The target is a phage head-tail adaptor, one of the proteins that help join a phage's head to its tail; the sequence shown may be only one domain of it. Nothing here was measured: every structure and every verdict on binding is a model's output.

Target sequence: MPLVTSISQLNEPITLVSYTMGNVNGVPVNNVRKEHFTTWALVLSQYLSEVKASVGTKLEDTVTFVVRYDQPETILNSWRIEWQEKQYDIVKLTPDTAKKQWTTIIGKPVANK

Starting binder: SLEKDRKELKKLFKAFDEAFKVEDFDKVEVIVEKMYDILNGKLPEYTPKVHKYLTLFQIGRKKYLARQAKKGKHHQ

Predicted complex (target, then binder):
């Protein structure tokens, strides 16, 4: 079942980021934010995707981001998504390698930040 | 062939500019979809440019719809 039927549905900007070891005045620093790129997404809450199973599970607060398959960089599941000033860990990354139209990303809110 | 795809993509860039200028966003949407159909994982060198066209489409479409909503309120 197609999640996206027109490109106008990708109406939410999201930013792909990662956190790596950095260096401040010769001292190693963890959690240096690196911004990779911004792209357009269809954003779906878990209740739209899995209404009956979500209550009381770790999936109940996930967000699904659907983006184009073709992106400026290959998205890695070690990256995070920033959307509406919140961060999401990538739990599942599913590019459609057969049709090469969409990539589906399931994100889980970052609990401590 | 890839040469045919590149040639068609360049035609779509020009068609985008013309449709965007007259704010025909239904036509712009179709043009952007055709651009991505040609990319289809084959032309990574053009992906950044097509991505910029998608951004122009979404921003322009949102501004256009906002102006039309304001006109609708005024004409009530």
């Amino acid at each position: 079942m197609p999640l996206v039927t027109s490109i106008s549905q990708l109406n939410e900007p999201i930013t792909l980021v990662s956190y790596t070891m950095g260096n401040v005045n010769g001292v190693p620093v963890n959690n240096v934010r690196k911004e990779h790129f911004t792209t357009w997404a269809l954003v779906l809450s878990q209740y739209l995707s899995e209404v009956k199973a979500s209550v009381g599970t770790k999936l109940e607060d996930t967000v699904t981001f659907v983006v184009r398959y073709d992106q400026p960089e290959t998205i890695l599941n070690s990256w995070r998504i920033e959307w509406q000033e919140k961060q999401y860990d990538i739990v599942k990354l599913t590019p459609d390698t057969a049709k090469k139209q969409w990539t589906t990303i399931i994100g889980k809110p970052v609990a401590n930040k | 062939s890839l040469e045919k795809d590149r040639k068609e993509l360049k035609k779509l860039f020009k068609a985008f500019d013309e449709a965007f200028k007259v704010e025909d966003f239904d036509k712009v949407e179709v043009i952007v979809e055709k651009m991505y159909d040609i990319l289809n994982g084959k032309l990574p060198e053009y992906t950044p440019k097509v991505h910029k066209y998608l951004t122009l489409f979404q921003i322009g479409r949102k501004k256009y719809l906002a102006r039309q909503a304001k006109k609708g309120k005024h004409h009530q």

How does the starting design sit? It is a small helical protein, modelled with helices 2 and 3 against the target. From helix 2, Glu29, Val32, Glu33 and Tyr36 gather around the target's Ile7, with Ser6, Ser8 and Arg68 nearby. From helix 3, Leu54, Thr55, Gln58 and Ile59 meet the target's Trp40, while Lys62 reaches Asn11. Between the helices, Leu39, Gly41 and Thr47 lie along the target's Asp70. Helix 1 faces away.

In the first round, what does L54F + Q58R do, both on helix 3?

Prediction: the pair is tolerated, ranking about level with the starting design, which remains the running best. Leu54 rests on the target's Trp40; Phe54 does too, and adds Ile7 and Leu10. Gln58 hydrogen-bonds to the backbone of Ile7 and Leu10, whereas Arg58 bonds to that of Ser8. One likely reason is that Phe keeps a hydrophobic surface against Trp40.

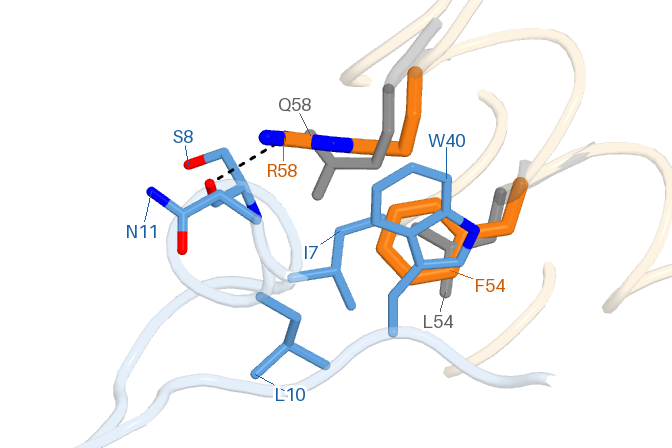
Close-up of Q58R and L54F near the target's Ile7, Ser8, Leu10, Asn11 and Trp40, with the old side chains gray, the new ones orange and the target's residues blue. Throughout, dashed lines are the polar contacts of just the one model drawn; the text counts only contacts that most of the models share.

What happens with T55I + K62Y, further along the same helix?

Prediction: this is far less likely to bind than the running best, by the model, so neither substitution is kept. Thr55 had hydrogen-bonded to the target's Trp40, and Lys62 to the backbone of Asn11. The model finds no dependable placement for the variant. Ile cannot make a side-chain hydrogen bond, which may be part of the problem.

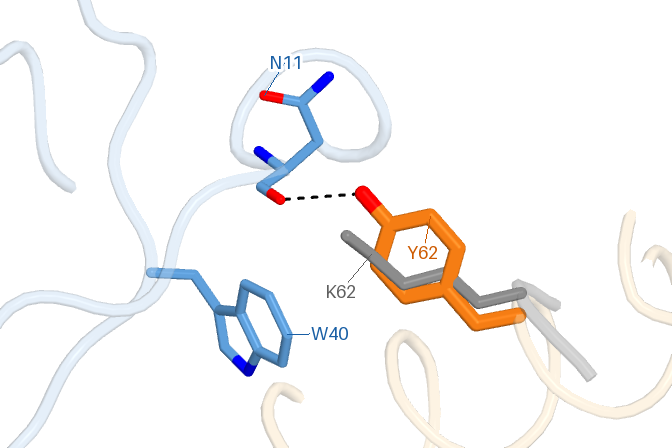
Close-up of K62Y beside the target's Asn11 and Trp40.

Does Y36W + T47N, one substitution at the end of helix 2 and one on helix 3, change the fit?

Prediction: it is predicted to impair binding, and the running best stands. Tyr36 touched the target's Ile7 and Arg68; Trp36 touches Ile7 and Trp102 as the whole binder shifts. Thr47 lay against Asp70 and Gln71, but Asn47 only grazes Asp70. The larger Trp may not fit the space Tyr filled.

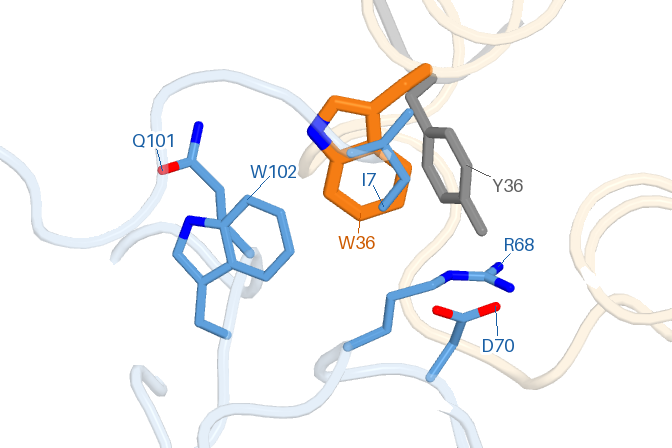
Close-up of Y36W, with the old binder laid onto the new pose, near the target's Ile7, Arg68, Asp70, Gln101 and Trp102.

How does Y36R + L54Y + R61A compare?

Prediction: it is a much poorer predicted binder than the running best, which is unchanged. The replaced residues had met the target's Ile7 and Arg68 (Tyr36), Trp40 (Leu54) and Ser8 (Arg61). No reliable pose replaces those contacts. Arg36 would bring positive charge towards the target's own Arg68, a plausible source of repulsion, though the three substitutions cannot be separated.

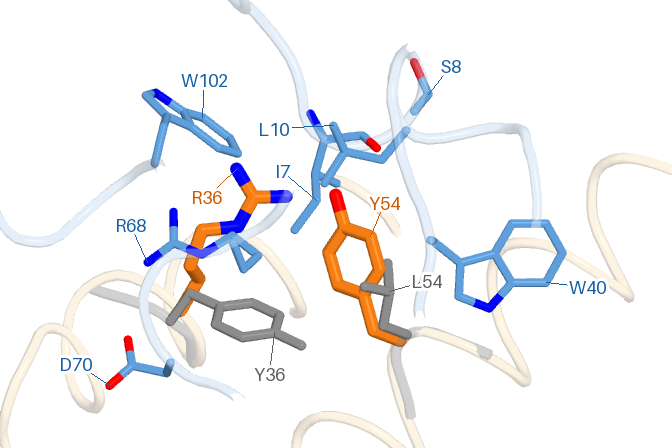
Close-up of Y36R and L54Y, with the variant laid onto the earlier design's pose, near target residues including Ile7, Trp40 and Arg68.

What of G41I + T55Q + Q58V, which alters the loop after helix 2 and two sites on helix 3?

Prediction: the combination is strongly damaging, and the running best carries on without it. Gly41 had used its backbone to hydrogen-bond with the target's Asp70, Thr55 had bonded to Trp40, and Gln58 had bonded to the backbone of Ile7 and Leu10. The variant's placement is too uncertain to read new contacts. Bulky Ile in place of Gly may disturb the loop.

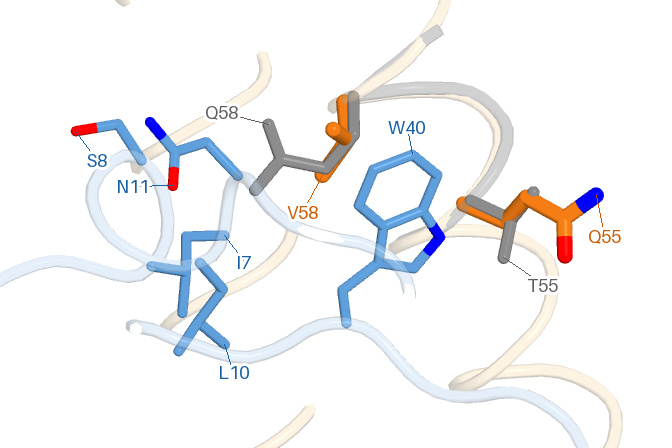
Close-up of Q58V and T55Q near the target's Ile7, Ser8, Leu10, Asn11 and Trp40.

Can E33I + Y36I + K62P serve on helices 2 and 3?

Prediction: binding is expected to be far worse than for the running best, so nothing carries forward. Glu33 had hydrogen-bonded to the backbone of the target's Ile7, Tyr36 had covered Ile7 and Arg68, and Lys62 had bonded to the backbone of Asn11. The model gives no trustworthy pose for their replacements. Pro commonly disrupts helices, which may matter at position 62.

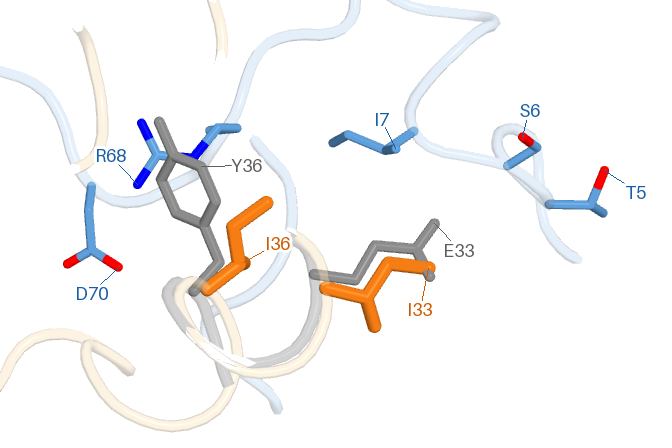
Close-up of Y36I and E33I near the target's Thr5, Ser6, Ile7, Arg68 and Asp70.

What follows from E33F + Y36K + L39V, all on helix 2?

Prediction: the trio is much less likely to bind, by the model, and the running best holds. The binder adopts a different pose. Phe33 now touches the target's Ser8 instead of Ile7; Lys36 leaves Arg68 and bonds to the backbone of Ile7 and Leu10; Val39 meets Trp40 rather than Asp70. Like charges at Lys36 and Arg68 may discourage the original pose.

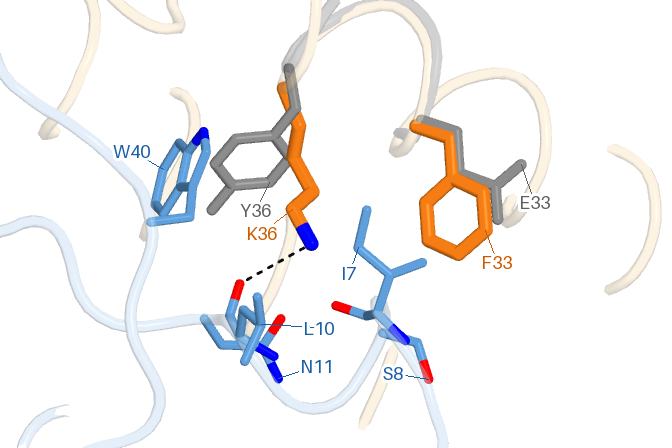
Close-up of Y36K and E33F, with the old binder laid onto the new pose, near the target's Ile7, Ser8, Leu10, Asn11 and Trp40.

Is there room for E29K + I59D + R61K?

Prediction: this is a poorer predicted binder than the running best, which stays in place. Glu29 had hydrogen-bonded to the target's Ser6 and Ser8 and touched Ile7; Lys29 only rests on Ser8. Asp59 hardly meets Trp40, where Ile59 had lain, and Lys61 has a weaker hold on Ser8 than Arg61. Charged Asp is probably a poor substitute for hydrophobic Ile beside Trp40.

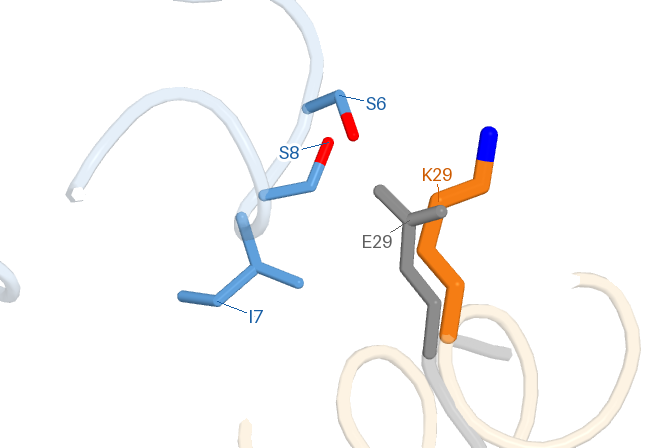
Close-up of E29K near the target's Ser6, Ile7 and Ser8.

How does V32I + Y36R + N40Q fare?

Prediction: it is predicted to be severely damaging, leaving the running best as it was. Val32 had touched the target's Ile7, Tyr36 had covered Ile7 and Arg68, and loop residue Asn40 had only skimmed Asp70, Lys99 and Lys100. No firm pose emerges for the variant. Arg36 again pairs positive charge with the target's Arg68, a likely but unisolated problem.

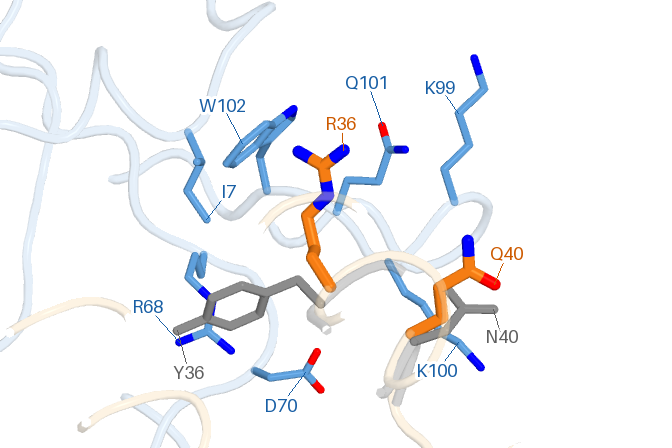
Close-up of Y36R and N40Q near target residues including Ile7, Arg68, Asp70 and Lys100.

What does Y36H + Q58I + K62E do?

Prediction: the set is predicted to impair binding relative to the running best, so it is set aside. His36 still meets the target's Ile7 and Arg68. Ile58 touches Leu10 and Trp40 but gives up Gln58's hydrogen bonds. Glu62 has no lasting contact, whereas Lys62 had bonded to the backbone of Asn11. Reversing the charge at position 62 may explain that loss.

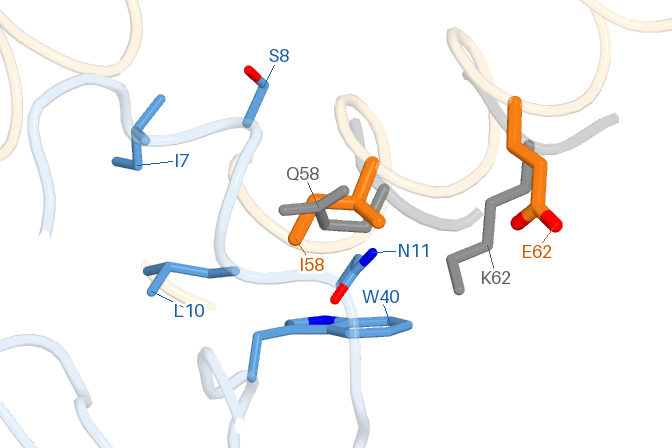
Close-up of Q58I and K62E near the target's Ile7, Ser8, Leu10, Asn11 and Trp40.

Would L39N + N40Y work where helix 2 runs into the loop?

Prediction: it is less likely to bind than the running best, by the model, and is not adopted. Leu39 lay against the target's Asp70, which Asn39 scarcely reaches. Tyr40 gains a contact with Lys100, but neighboring Gly41 loses its backbone bond to Asp70. Asn offers less hydrophobic bulk than Leu, which may weaken this edge.

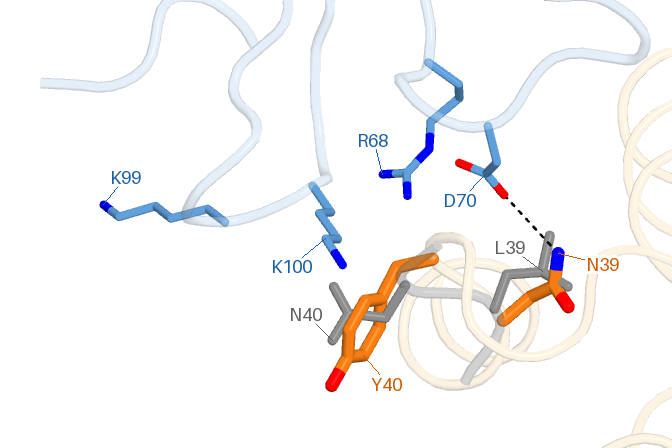
Close-up of N40Y and L39N near the target's Arg68, Asp70, Lys99 and Lys100.

And E33V + L54V + R61Y?

Prediction: it makes a far poorer predicted binder, and the running best remains. Glu33 had hydrogen-bonded to the backbone of the target's Ile7, Leu54 had covered Trp40, and Arg61 had touched Ser8. The model cannot settle the variant against the target. Val's side chain cannot make Glu33's hydrogen bond, one probable cost among three changes.

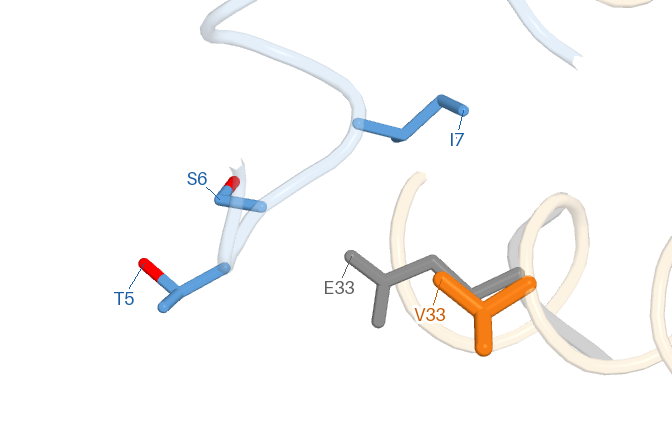
Close-up of E33V near the target's Thr5, Ser6 and Ile7.

What about K11R + T55D + Q58I, spread over helices 1 and 3?

Prediction: the trio is predicted to improve binding, and all three substitutions enter the running best. Position 11 has no steady target contact before or after. Asp55 keeps Thr55's hydrogen bond to the target's Trp40. Ile58 keeps contact with Leu10 and Trp40 while losing Gln58's bonds to the backbone of Ile7 and Leu10. Some contacts from Glu29 and Glu33 also go, so the contacts do not explain the gain.

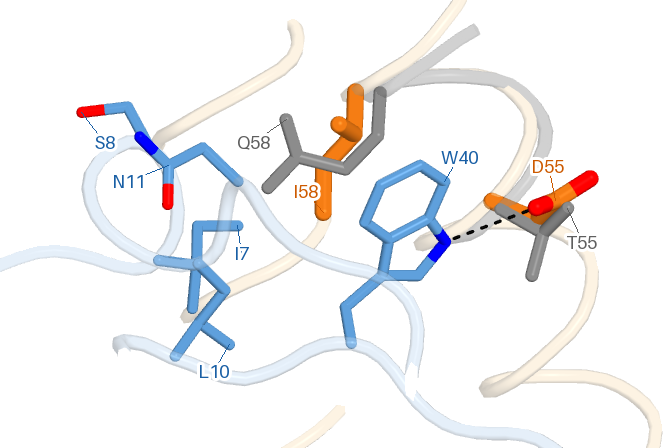
Close-up of Q58I and T55D near the target's Ile7, Ser8, Leu10, Asn11 and Trp40.

Starting from that improved design, what does Y36F + H51F + L54A do?

Prediction: binding is expected to be much worse, so the running best keeps its Tyr, His and Leu. In it, Tyr36 meets the target's Arg68 and Asp70, His51 hydrogen-bonds to Gln71 and also touches Pro72, and Leu54 covers Ile7 and Trp40. The variant has no reliable pose. Ala54 is probably too small to fill Leu's place.

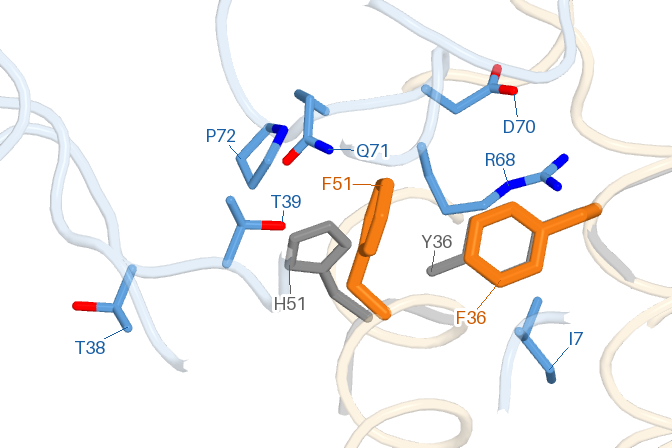
Close-up of H51F and Y36F, with the variant laid onto the earlier design's pose, near target residues including Arg68, Asp70, Gln71 and Pro72.

Does Y36F + F57Y, one substitution on each contacting helix, make a difference?

Prediction: it is predicted to be advantageous, and both substitutions join the running best. Phe36 stays against the target's Arg68 but leaves Asp70; Tyr57 keeps Phe57's contacts with Ile7 and Ser8. Nearby, Glu33 gains hydrogen bonds to Ser6 and to the backbone of Ile7, while contacts with Pro72 are lost. Keeping an aromatic ring at both sites may preserve the fit, but the two effects are not separated.

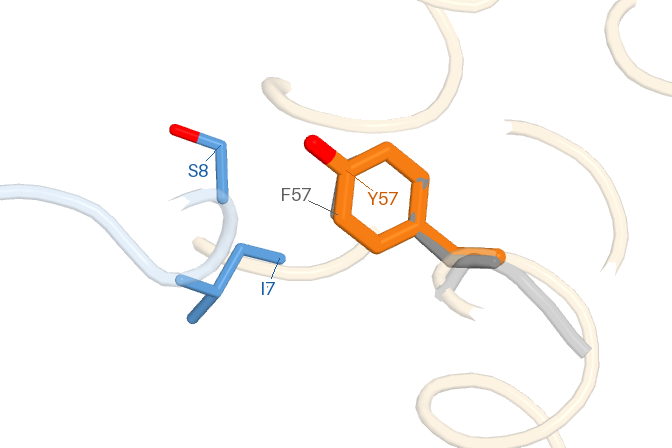
Close-up of F57Y near the target's Ile7 and Ser8.

What does V28L + Q68M change?

Prediction: next to nothing; the pair is tolerated, and the running best stays as it is. Neither position, on helix 2 or helix 3, steadily touches the target before or after. Elsewhere, Glu33 trades its bond to the target's Ser6 for a salt bridge with Arg68. Changes so far from the interface would be expected to matter little.

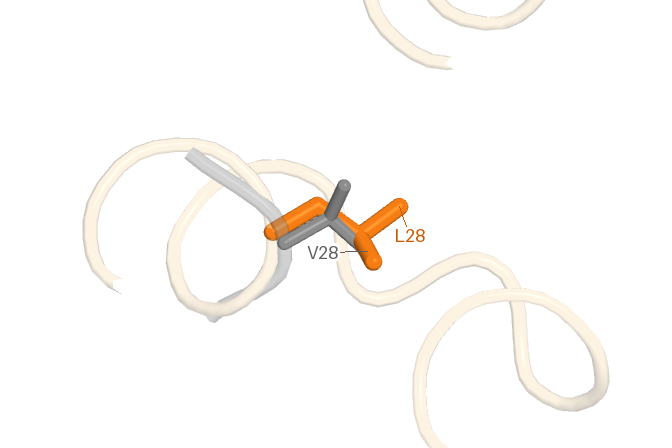
Close-up of V28L, with no target residue close enough to be drawn.

How does E29I + N40R + L54D rank?

Prediction: far below the running best, which does not change. Ile29 touches the target's Ile7 and Ser8 but loses Glu29's hydrogen bond to Ser6. Arg40 gains contacts with Asp70, Lys100 and Gln101. Asp54 forms a salt bridge with Arg68, yet abandons Ile7 and Trp40. Putting a charge where hydrophobic Leu54 had sat is a plausible cost that the new contacts do not repay.

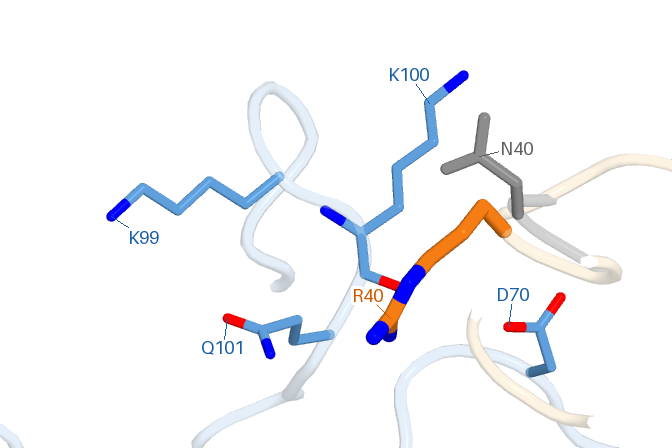
Close-up of N40R near the target's Asp70, Lys99, Lys100 and Gln101.

Which design comes out on top? It is the start with K11R, Y36F, T55D, F57Y and Q58I, predicted to be a far better binder than the start, with a confidently modelled interface.

Final binder: SLEKDRKELKRLFKAFDEAFKVEDFDKVEVIVEKMFDILNGKLPEYTPKVHKYLDLYIIGRKKYLARQAKKGKHHQ

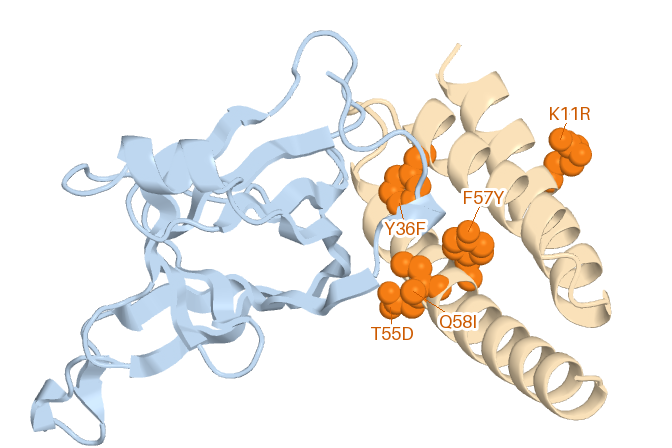
The whole final complex, with the target pale blue, the binder pale orange and the side chains that differ from the start shown as orange spheres.

What does this target want from a binder?

Prediction: the model favors two helices that close around the target's Ile7 and Trp40. At position 54, Leu is the safest choice: Phe is tolerated alongside Q58R, while sets with Tyr, Val, Ala or Asp rank far lower. Position 55 favors a side chain that keeps the bond to Trp40, as Thr and Asp do; Ile and Gln appear only in failing sets. Position 58 is more flexible: Gln, Arg and Ile each appear in competitive designs, though Ile also appears in a weaker one.

Around Ile7, acidic Glu29 and Glu33 look worth keeping, since every set replacing either ranks lower. Position 36, beside Arg68, favors an aromatic ring without excess bulk: Phe appears in the best design, Trp in a poorer one, and Arg or Lys in much poorer ones. Lys62 near Asn11, and Leu39 and Gly41 near Asp70, are also best left alone on this evidence.

What to avoid, then, is positive charge facing Arg68, charge in place of the hydrophobic residues at 54 and 59, and loss of the hydrogen-bonding side chain at 33. Because substitutions were nearly always tested together, these are leanings in the predictions, not separately proven rules.